# Tuning a nanobody against ParB, mutation by mutation

The target was ParB, a chromosome partitioning protein from Eubacteriales, or possibly one domain of it. The site consisted of helices and adjoining loops, with hydrophobic side chains among charged ones.

Target sequence: MDKRGFTWLDASQIQPSQFYINREKLKALEEGFDPKLFEPIPVKHMGQRLVMTDGHTRACYLILEGYRSIPVIEETADLNWEAYRINVKDCQRRGVLSALDLPACIVSPKVFKERWDSYCDEVQSLVDASPSASVAASSYTPG

Starting nanobody: QVQLQESGGGLVQAGGSLRLSCAASGNTDSIRYRGWYRQAPGKEREFVAAINSVDMKFYADSVKGRFTISRDNAKNTVYLQMNSLKPEDTAVYYCASNPFRYWGQGTQVTVSS

In silico complex, binder last:
């Protein structure tokens, strides 16, 4: 794969913020894969953890292909960090503790739509009820 | 191009063990990973375990500590050792590869209480 000057980090050190991977998105990615167009995985330091802000399907693909490290780039956008903290805690409760856990998160498109969309709506509602609330994971659409 | 054949399913009492096999034939050099999925009646096909070309292994939480995936490259075969079986493990077990391009026909596992 074209390195293009990316930083490559051990997948075991990177914390997901999603716990569902859409099987059809993963299939489509594999079918259209072009290493020259591969975008690095955006990550943000949140406390003592390096958290994925996007790219869970791409990371899952690399892990299935046998990569032990994934290419990362620093997340520079000001995202809804309260929502991401909720996402990370829910990943951890489900045993999704690093990018290496993502292959076990693969679900059918039906399960993804029914469960991930509902989950994102719930998180958005919790964040909106908070005094310091901002737009939550709903700006990070599933799929 | 690639054919996957599962074997080793059957009827077993709760607490028992089974070993499933997934033999690959055809253009086996193209295989990047193999995984096990299962489907119980009325449910969606769900992930069980997978192994990739560099021997990294992945398990669903519901089977961690009870199931072990392994690979024998000389035989182009992947195994799923299922221990401490529970009635909720009852399902048709499918082998899949490249992610989901190739599927076997499935093998029934029935765990009686």
């Amino acid at each position: 794969m074209d390195k293009r000057g990316f930083t490559w980090l051990d997948a075991s050190q990177i914390q997901p913020s999603q716990f569902y991977i859409n099987r059809e998105k993963l299939k489509a990615l594999e079918e259209g894969f072009d290493p020259k167009l591969f975008e690095p995985i955006p990550v943000k330091h949140m406390g003592q953890r390096l958290v994925m802000t996007d790219g869970h399907t791409r990371a899952c693909y690399l892990i299935l292909e046998g990569y032990r490290s994934i290419p990362v780039i620093e997340e520079t956008a000001d995202l809804n960090w309260e929502a991401y903290r909720i996402n990370v805690k829910d990943c951890q409760r489900r045993g999704v503790l690093s990018a290496l856990d993502l292959p076990a998160c693969i679900v059918s498109p039906k399960v993804f739509k029914e469960r991930w969309d509902s989950y994102c709506d719930e998180v958005q509602s919790l964040v909106d009820a908070s005094p310091s609330a901002s737009v939550a994971a709903s700006s990070y659409t599933p799929g | 191009q690639v054919q996957l054949q599962e074997s080793g399913g059957g009827l077993v009492q709760a607490g028992g063990s089974l070993r499933l096999s997934c033999a690959a034939s055809g253009n086996t050099d193209s295989i990047r990973y193999r995984g096990w999925y299962r489907q119980a009646p009325g449910k969606e096909r769900e992930f069980v375990a997978a192994i990739n070309s560099v021997d990294m292994k992945f398990y669903a939480d519901s089977v961690k500590g009870r199931f072990t995936i392994s690979r024998d490259n000389a035989k182009n075969t992947v195994y799923l050792q299922m221990n401490s079986l529970k009635p909720e493990d009852t399902a048709v077990y499918y082998c899949a590869s490249n992610p989901f391009r190739y599927w076997g026909q499935g093998t029934q596992v029935t765990v009686s209480s």

Numbering runs sequentially along each chain, with no antibody scheme. Every structure and effect on binding described here came from computation, and none was measured.

## Round 1: Val54→Gln and Pro99→Val

The binder's Val54, in CDR2, rested on target Gly66 and made a backbone hydrogen bond to Arg68. Pro99, in CDR3, touched target Glu30 and Leu64. The binder with both mutations was predicted to outbind the starting design and became the baseline.

Gln54 kept only the Gly66 contact. Val99 lay against target Leu26 and Glu30 and hydrogen-bonded to the latter through its backbone, while binder Arg101 lost its salt bridge to that glutamate. Valine has the backbone NH that proline lacks, which may have helped, but neither mutation was tested alone.

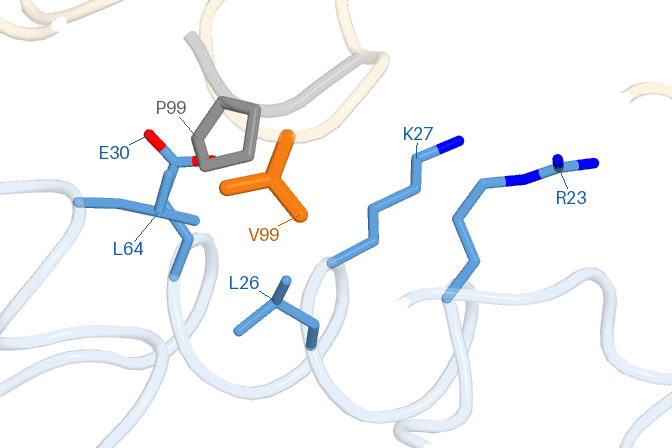
Pro99→Val, with the old side chain gray, the new one orange, and target residues including Leu26, Glu30 and Leu64 blue. Here and below, any dashes link polar atoms that lie close in one sampled model; the discussion ignores those that don't recur across predictions.

## Round 2: Met56→Ile

Met56, in CDR2, leaned on target Arg68. With isoleucine, predicted affinity fell far below the baseline, so methionine stayed. No reliable bound structure emerged. An early-branching side chain may fit along the arginine less well than flexible methionine.

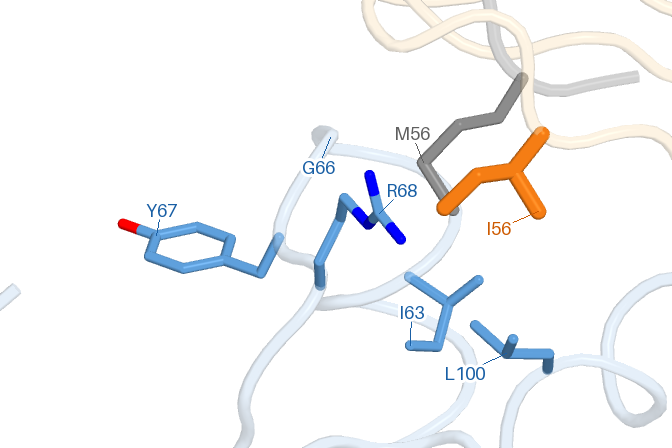
Met56→Ile near target Ile63, Arg68 and Leu100.

## Round 3: Met56→Tyr

The same partner of target Arg68 was next made aromatic. Tyrosine greatly weakened the modelled interaction and was dropped. The complex was again too uncertain to read, but the two results suggested a preference for a slim, unbranched chain.

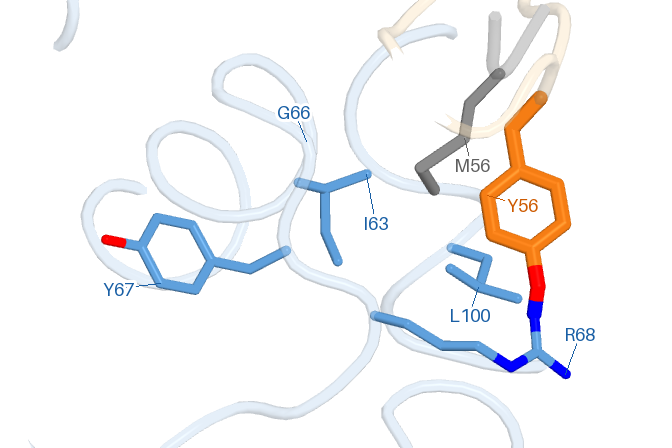
Met56→Tyr beside target Gly66, Tyr67 and Arg68.

## Round 4: Val99→Ile

This mutation added one carbon to binder Val99, which contacted target Leu26 and Glu30. The variant roughly matched the baseline in predicted binding, and valine was retained. Ile99 touched target Glu31 instead, and the contacts did not explain why that exchange cost so little.

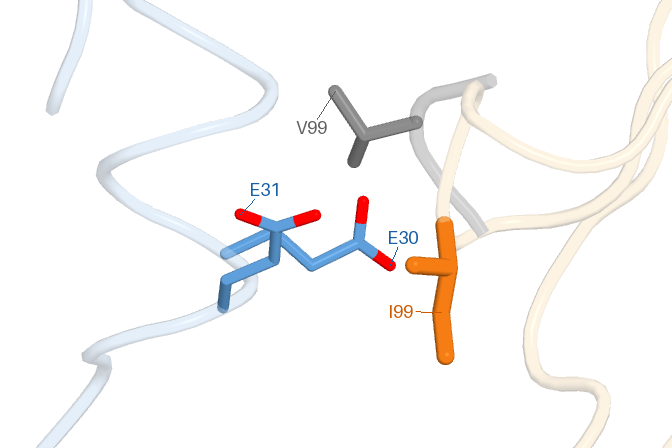
Val99→Ile by target Glu30 and Glu31, with the old binder superimposed on the new pose.

## Round 5: Arg32→Leu, Val99→Leu and Phe100→Leu

Arg32, in CDR1, formed a salt bridge with target Glu65. In CDR3, Val99 met target Leu26 and Glu30, and Phe100 met target Arg23 and Ile106. Computed affinity dropped sharply with the three leucines, and the baseline stood.

The binder could not be placed with confidence. Losing the charge pair was a plausible cause, though the CDR3 mutations could have contributed.

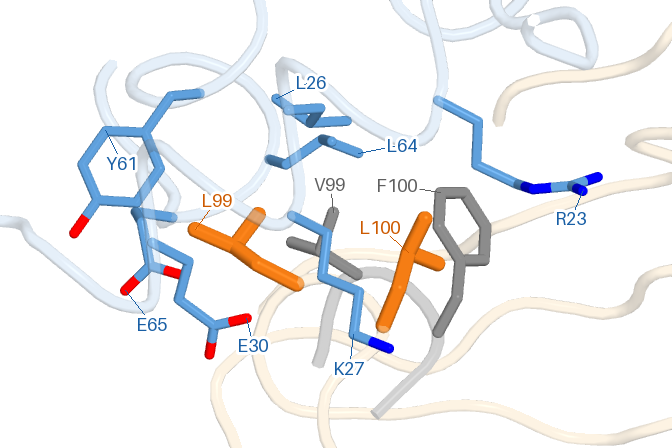
Val99→Leu and Phe100→Leu among target Arg23, Leu26, Glu30 and Leu64.

## Round 6: Tyr33→Trp, Asn52→Phe and Arg101→Leu

Tyr33 of CDR1 sat on target Leu64, Asn52 of CDR2 hydrogen-bonded to the backbone of target Ile63, and Arg101 of CDR3 grazed target Glu31. Together these mutations weakened the predicted interaction and were discarded.

The nanobody bound in a different modelled pose. Trp33 and Phe52 moved to the region around target Asp101 and Ala104, while Leu101 took over target Ile63 and Leu64. Trading a polar anchor for hydrophobic bulk may have favored the rearrangement.

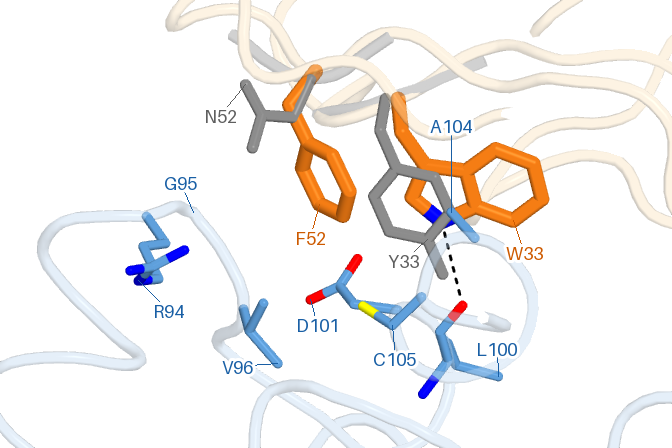
Asn52→Phe and Tyr33→Trp near target Val96, Asp101 and Ala104, with the old binder superimposed on the new pose.

## Round 7: Asp29→Ser, Gln54→Val and Phe100→Leu

Asp29, in CDR1, had no lasting target contact. Binder Gln54 touched target Gly66, and Phe100 touched target Arg23 and Ile106. The triple mutant was predicted to bind about as well as the baseline and was not adopted.

Ser29 stayed out of contact, Val54 regained its backbone bond to target Arg68, and Leu100 touched only target Arg23. The ring at position 100 seemed dispensable, although gains and losses could have cancelled.

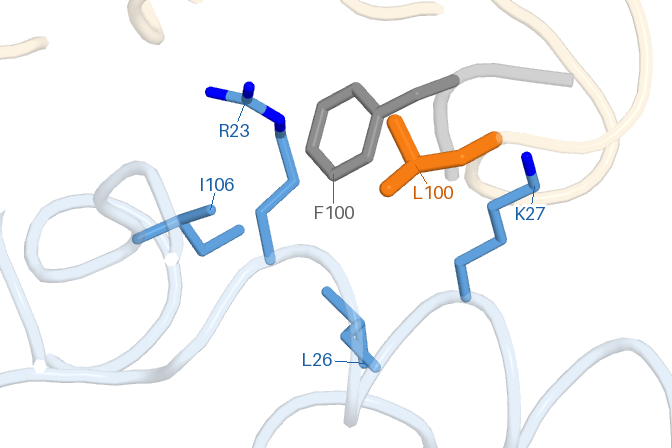
Phe100→Leu with target Arg23, Leu26, Lys27 and Ile106.

## Round 8: Tyr33→Asp, Arg34→Thr and Gln54→Asp

Binder Tyr33 and Gln54 lay on target Leu64 and Gly66 respectively, while Arg34 in CDR1 had no consistent target partner. Expected affinity decreased steeply from the baseline, so none of the mutations was kept.

There was no dependable pose to inspect. Two added acids and a lost arginine made the binder more negative, which may have been unfavorable near target Glu30 and Glu65.

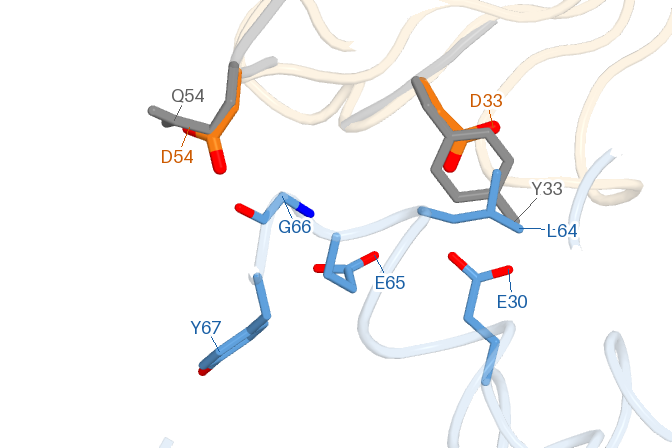
Tyr33→Asp and Gln54→Asp overlaid on the earlier pose, near target Glu30, Leu64, Glu65 and Gly66.

## Round 9: Tyr33→Trp, Phe58→His and Val99→Tyr

Phe58, in CDR2, covered target Ile63 and Pro103. Binder Tyr33 touched target Leu64, and Val99 touched target Leu26 and Glu30. This set severely weakened the computed interaction and was rejected.

No convincing complex formed in the model. Crowding at positions 33 and 99 and a more polar ring at 58 were all possible causes.

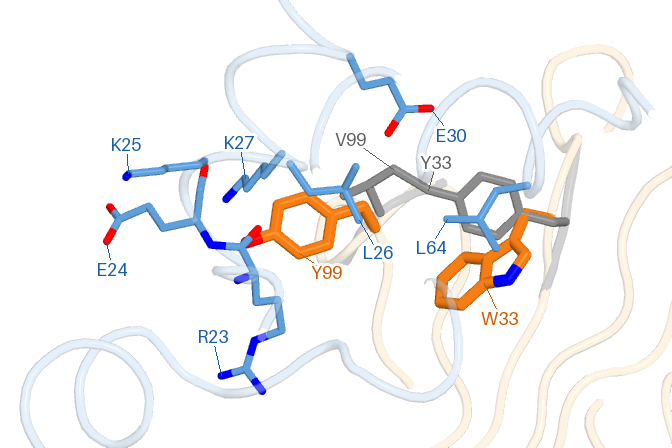
Val99→Tyr and Tyr33→Trp overlaid on the earlier pose, near target Leu26, Glu30 and Leu64.

## Round 10: Phe58→Arg, Tyr59→Thr and Phe100→Tyr

Binder Phe58 lay on target Ile63 and Pro103, its neighbor Tyr59 brushed target Ala104, and Phe100 reached target Arg23 and Ile106. The variant was predicted to underperform the baseline by a wide margin and was set aside.

Its placement was uncertain. Putting a charge against the hydrophobic patch was a likely problem, though it was not isolated.

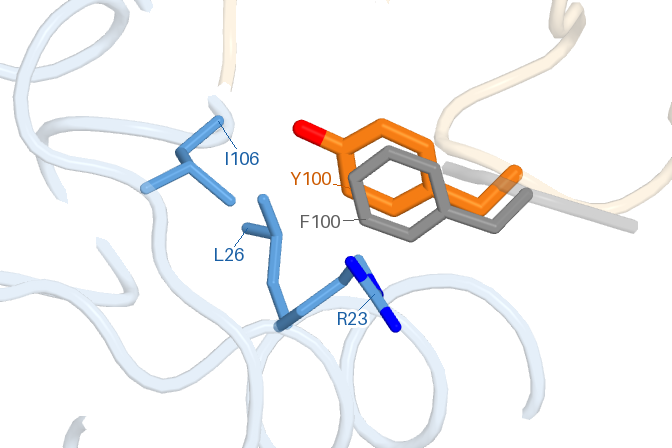
Phe100→Tyr overlaid on the earlier pose, beside target Arg23, Leu26 and Ile106.

## Round 11: Tyr33→Thr, Gln54→Val and Val99→Pro

This round shortened binder Tyr33, on target Leu64, and restored the starting residues at 54, on target Gly66, and 99, on target Leu26 and Glu30. Predicted affinity fell heavily, leaving the baseline in place.

No trustworthy pose resulted. The loss exceeded the gain from round 1, which suggested that threonine carried a cost beyond the two reversions.

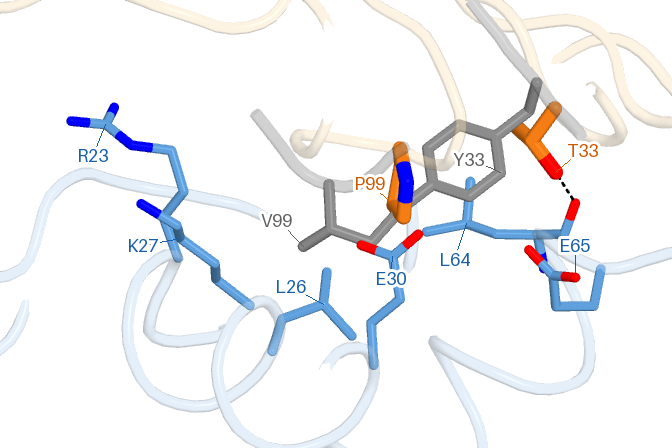
Val99→Pro and Tyr33→Thr near target Leu26, Glu30, Leu64 and Glu65.

## Round 12: Asn98→His

Asn98, in CDR3, made only glancing contact with target Glu30. Histidine strengthened the predicted interaction, and this variant became the baseline.

His98 touched the glutamate just as lightly, but binder Arg101 recovered its salt bridge to it. The benefit was perhaps indirect, through the positioning of CDR3.

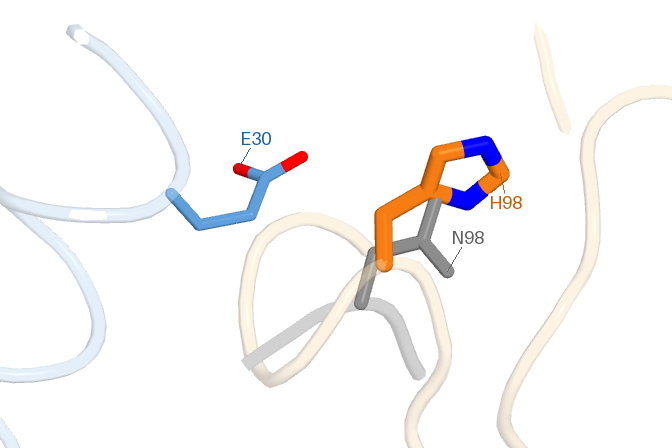
Asn98→His next to target Glu30.

## Round 13: Asn52→Asp and Arg101→Asn

Binder Asn52 bonded to the backbone of target Ile63 and touched Gly66, while Arg101 paired with target Glu30. The double mutant was predicted to bind far more weakly than the baseline and was dropped.

Its binding mode was unresolved. Aspartate cannot donate a side-chain hydrogen bond to a backbone carbonyl, and asparagine cannot form a salt bridge, so either mutation could have hurt.

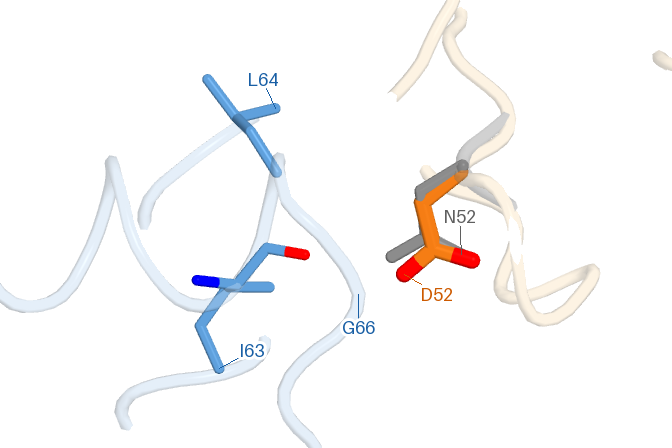
Asn52→Asp overlaid on the earlier pose, by target Ile63, Leu64 and Gly66.

## Round 14: Tyr33→Asn, Ser53→Asn and Phe100→Met

Binder Tyr33 rested on target Leu64, and Ser53 in CDR2 skimmed target Glu65 and Gly66. Phe100 now contacted target Arg23, Leu26, Lys27 and Ile106. Modelled affinity rose, and all three mutations entered the baseline.

Asn33 still touched target Leu64 and added hydrogen bonds to its backbone and to Glu65. Asn53 remained peripheral. Met100 kept the old contacts except target Ile106, which framework Phe47 picked up. The new hydrogen bonds offered the simplest explanation, but the credit could not be separated.

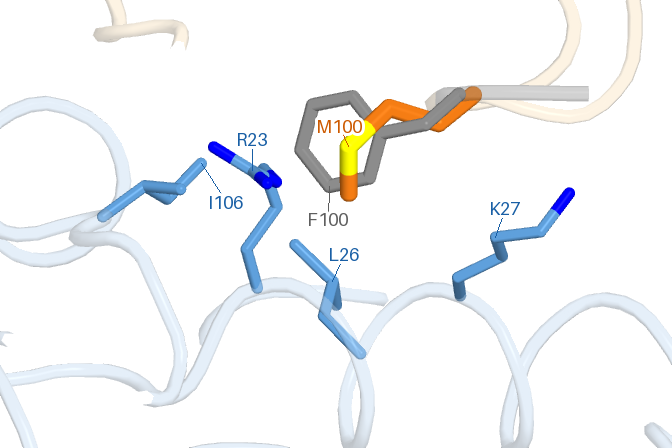
Phe100→Met against target Arg23, Leu26, Lys27 and Ile106.

## Round 15: Phe58→Ser

Binder Phe58 now spanned target Ile63, Leu64 and Pro103. Serine drastically weakened the predicted interaction, so phenylalanine stayed. No clear pose remained, probably because a small polar side chain left that hydrophobic patch uncovered.

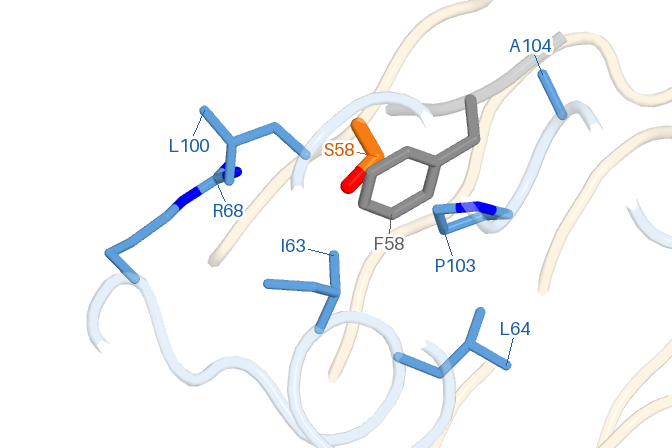
Phe58→Ser near target Ile63, Leu64 and Pro103.

## The resulting design and what the predictions favored

The best design came from round 14 and was predicted to bind far better than the start, with a confidently modelled interface. It carried Tyr33→Asn, Ser53→Asn, Val54→Gln, Asn98→His, Pro99→Val and Phe100→Met.

Final sequence: QVQLQESGGGLVQAGGSLRLSCAASGNTDSIRNRGWYRQAPGKEREFVAAINNQDMKFYADSVKGRFTISRDNAKNTVYLQMNSLKPEDTAVYYCASHVMRYWGQGTQVTVSS

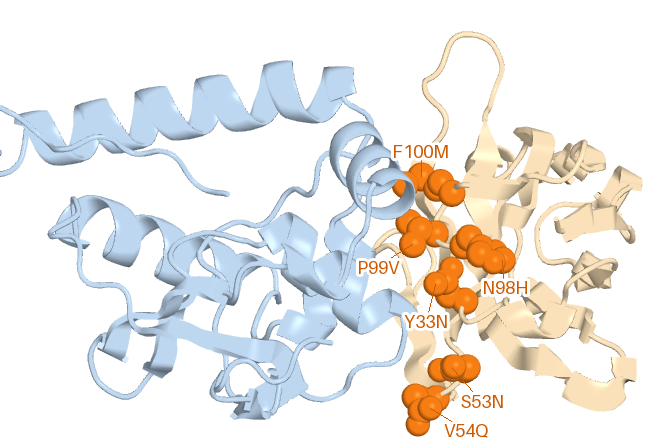
The whole complex, with the target pale blue, the binder pale orange and the mutated side chains as orange spheres.

The predictions favored hydrophobic cover from binder Phe58 over target Ile63, Leu64 and Pro103, with flexible Met56 along target Arg68. Single mutations supported both choices. Framework Phe47, never varied, extended that cover to target Ala104 and Ile106. Near target Leu26, medium-sized nonpolar residues suited CDR3: valine or isoleucine at 99, and methionine at 100, where a ring appeared unnecessary.

Around this core, the favored design paired binder Arg32 with target Glu65 and binder Arg101 with target Glu30, the latter apparently helped by His98. Neutral asparagines at binder positions 33 and 52 bonded to the target backbone at Leu64 and Ile63.

The predictions argued against serine at 58 and isoleucine or tyrosine at 56. Less directly, since those mutations came in groups, they also disfavored removing the paired arginines, adding acids near target Glu65, or introducing larger rings at 33, 52 and 99.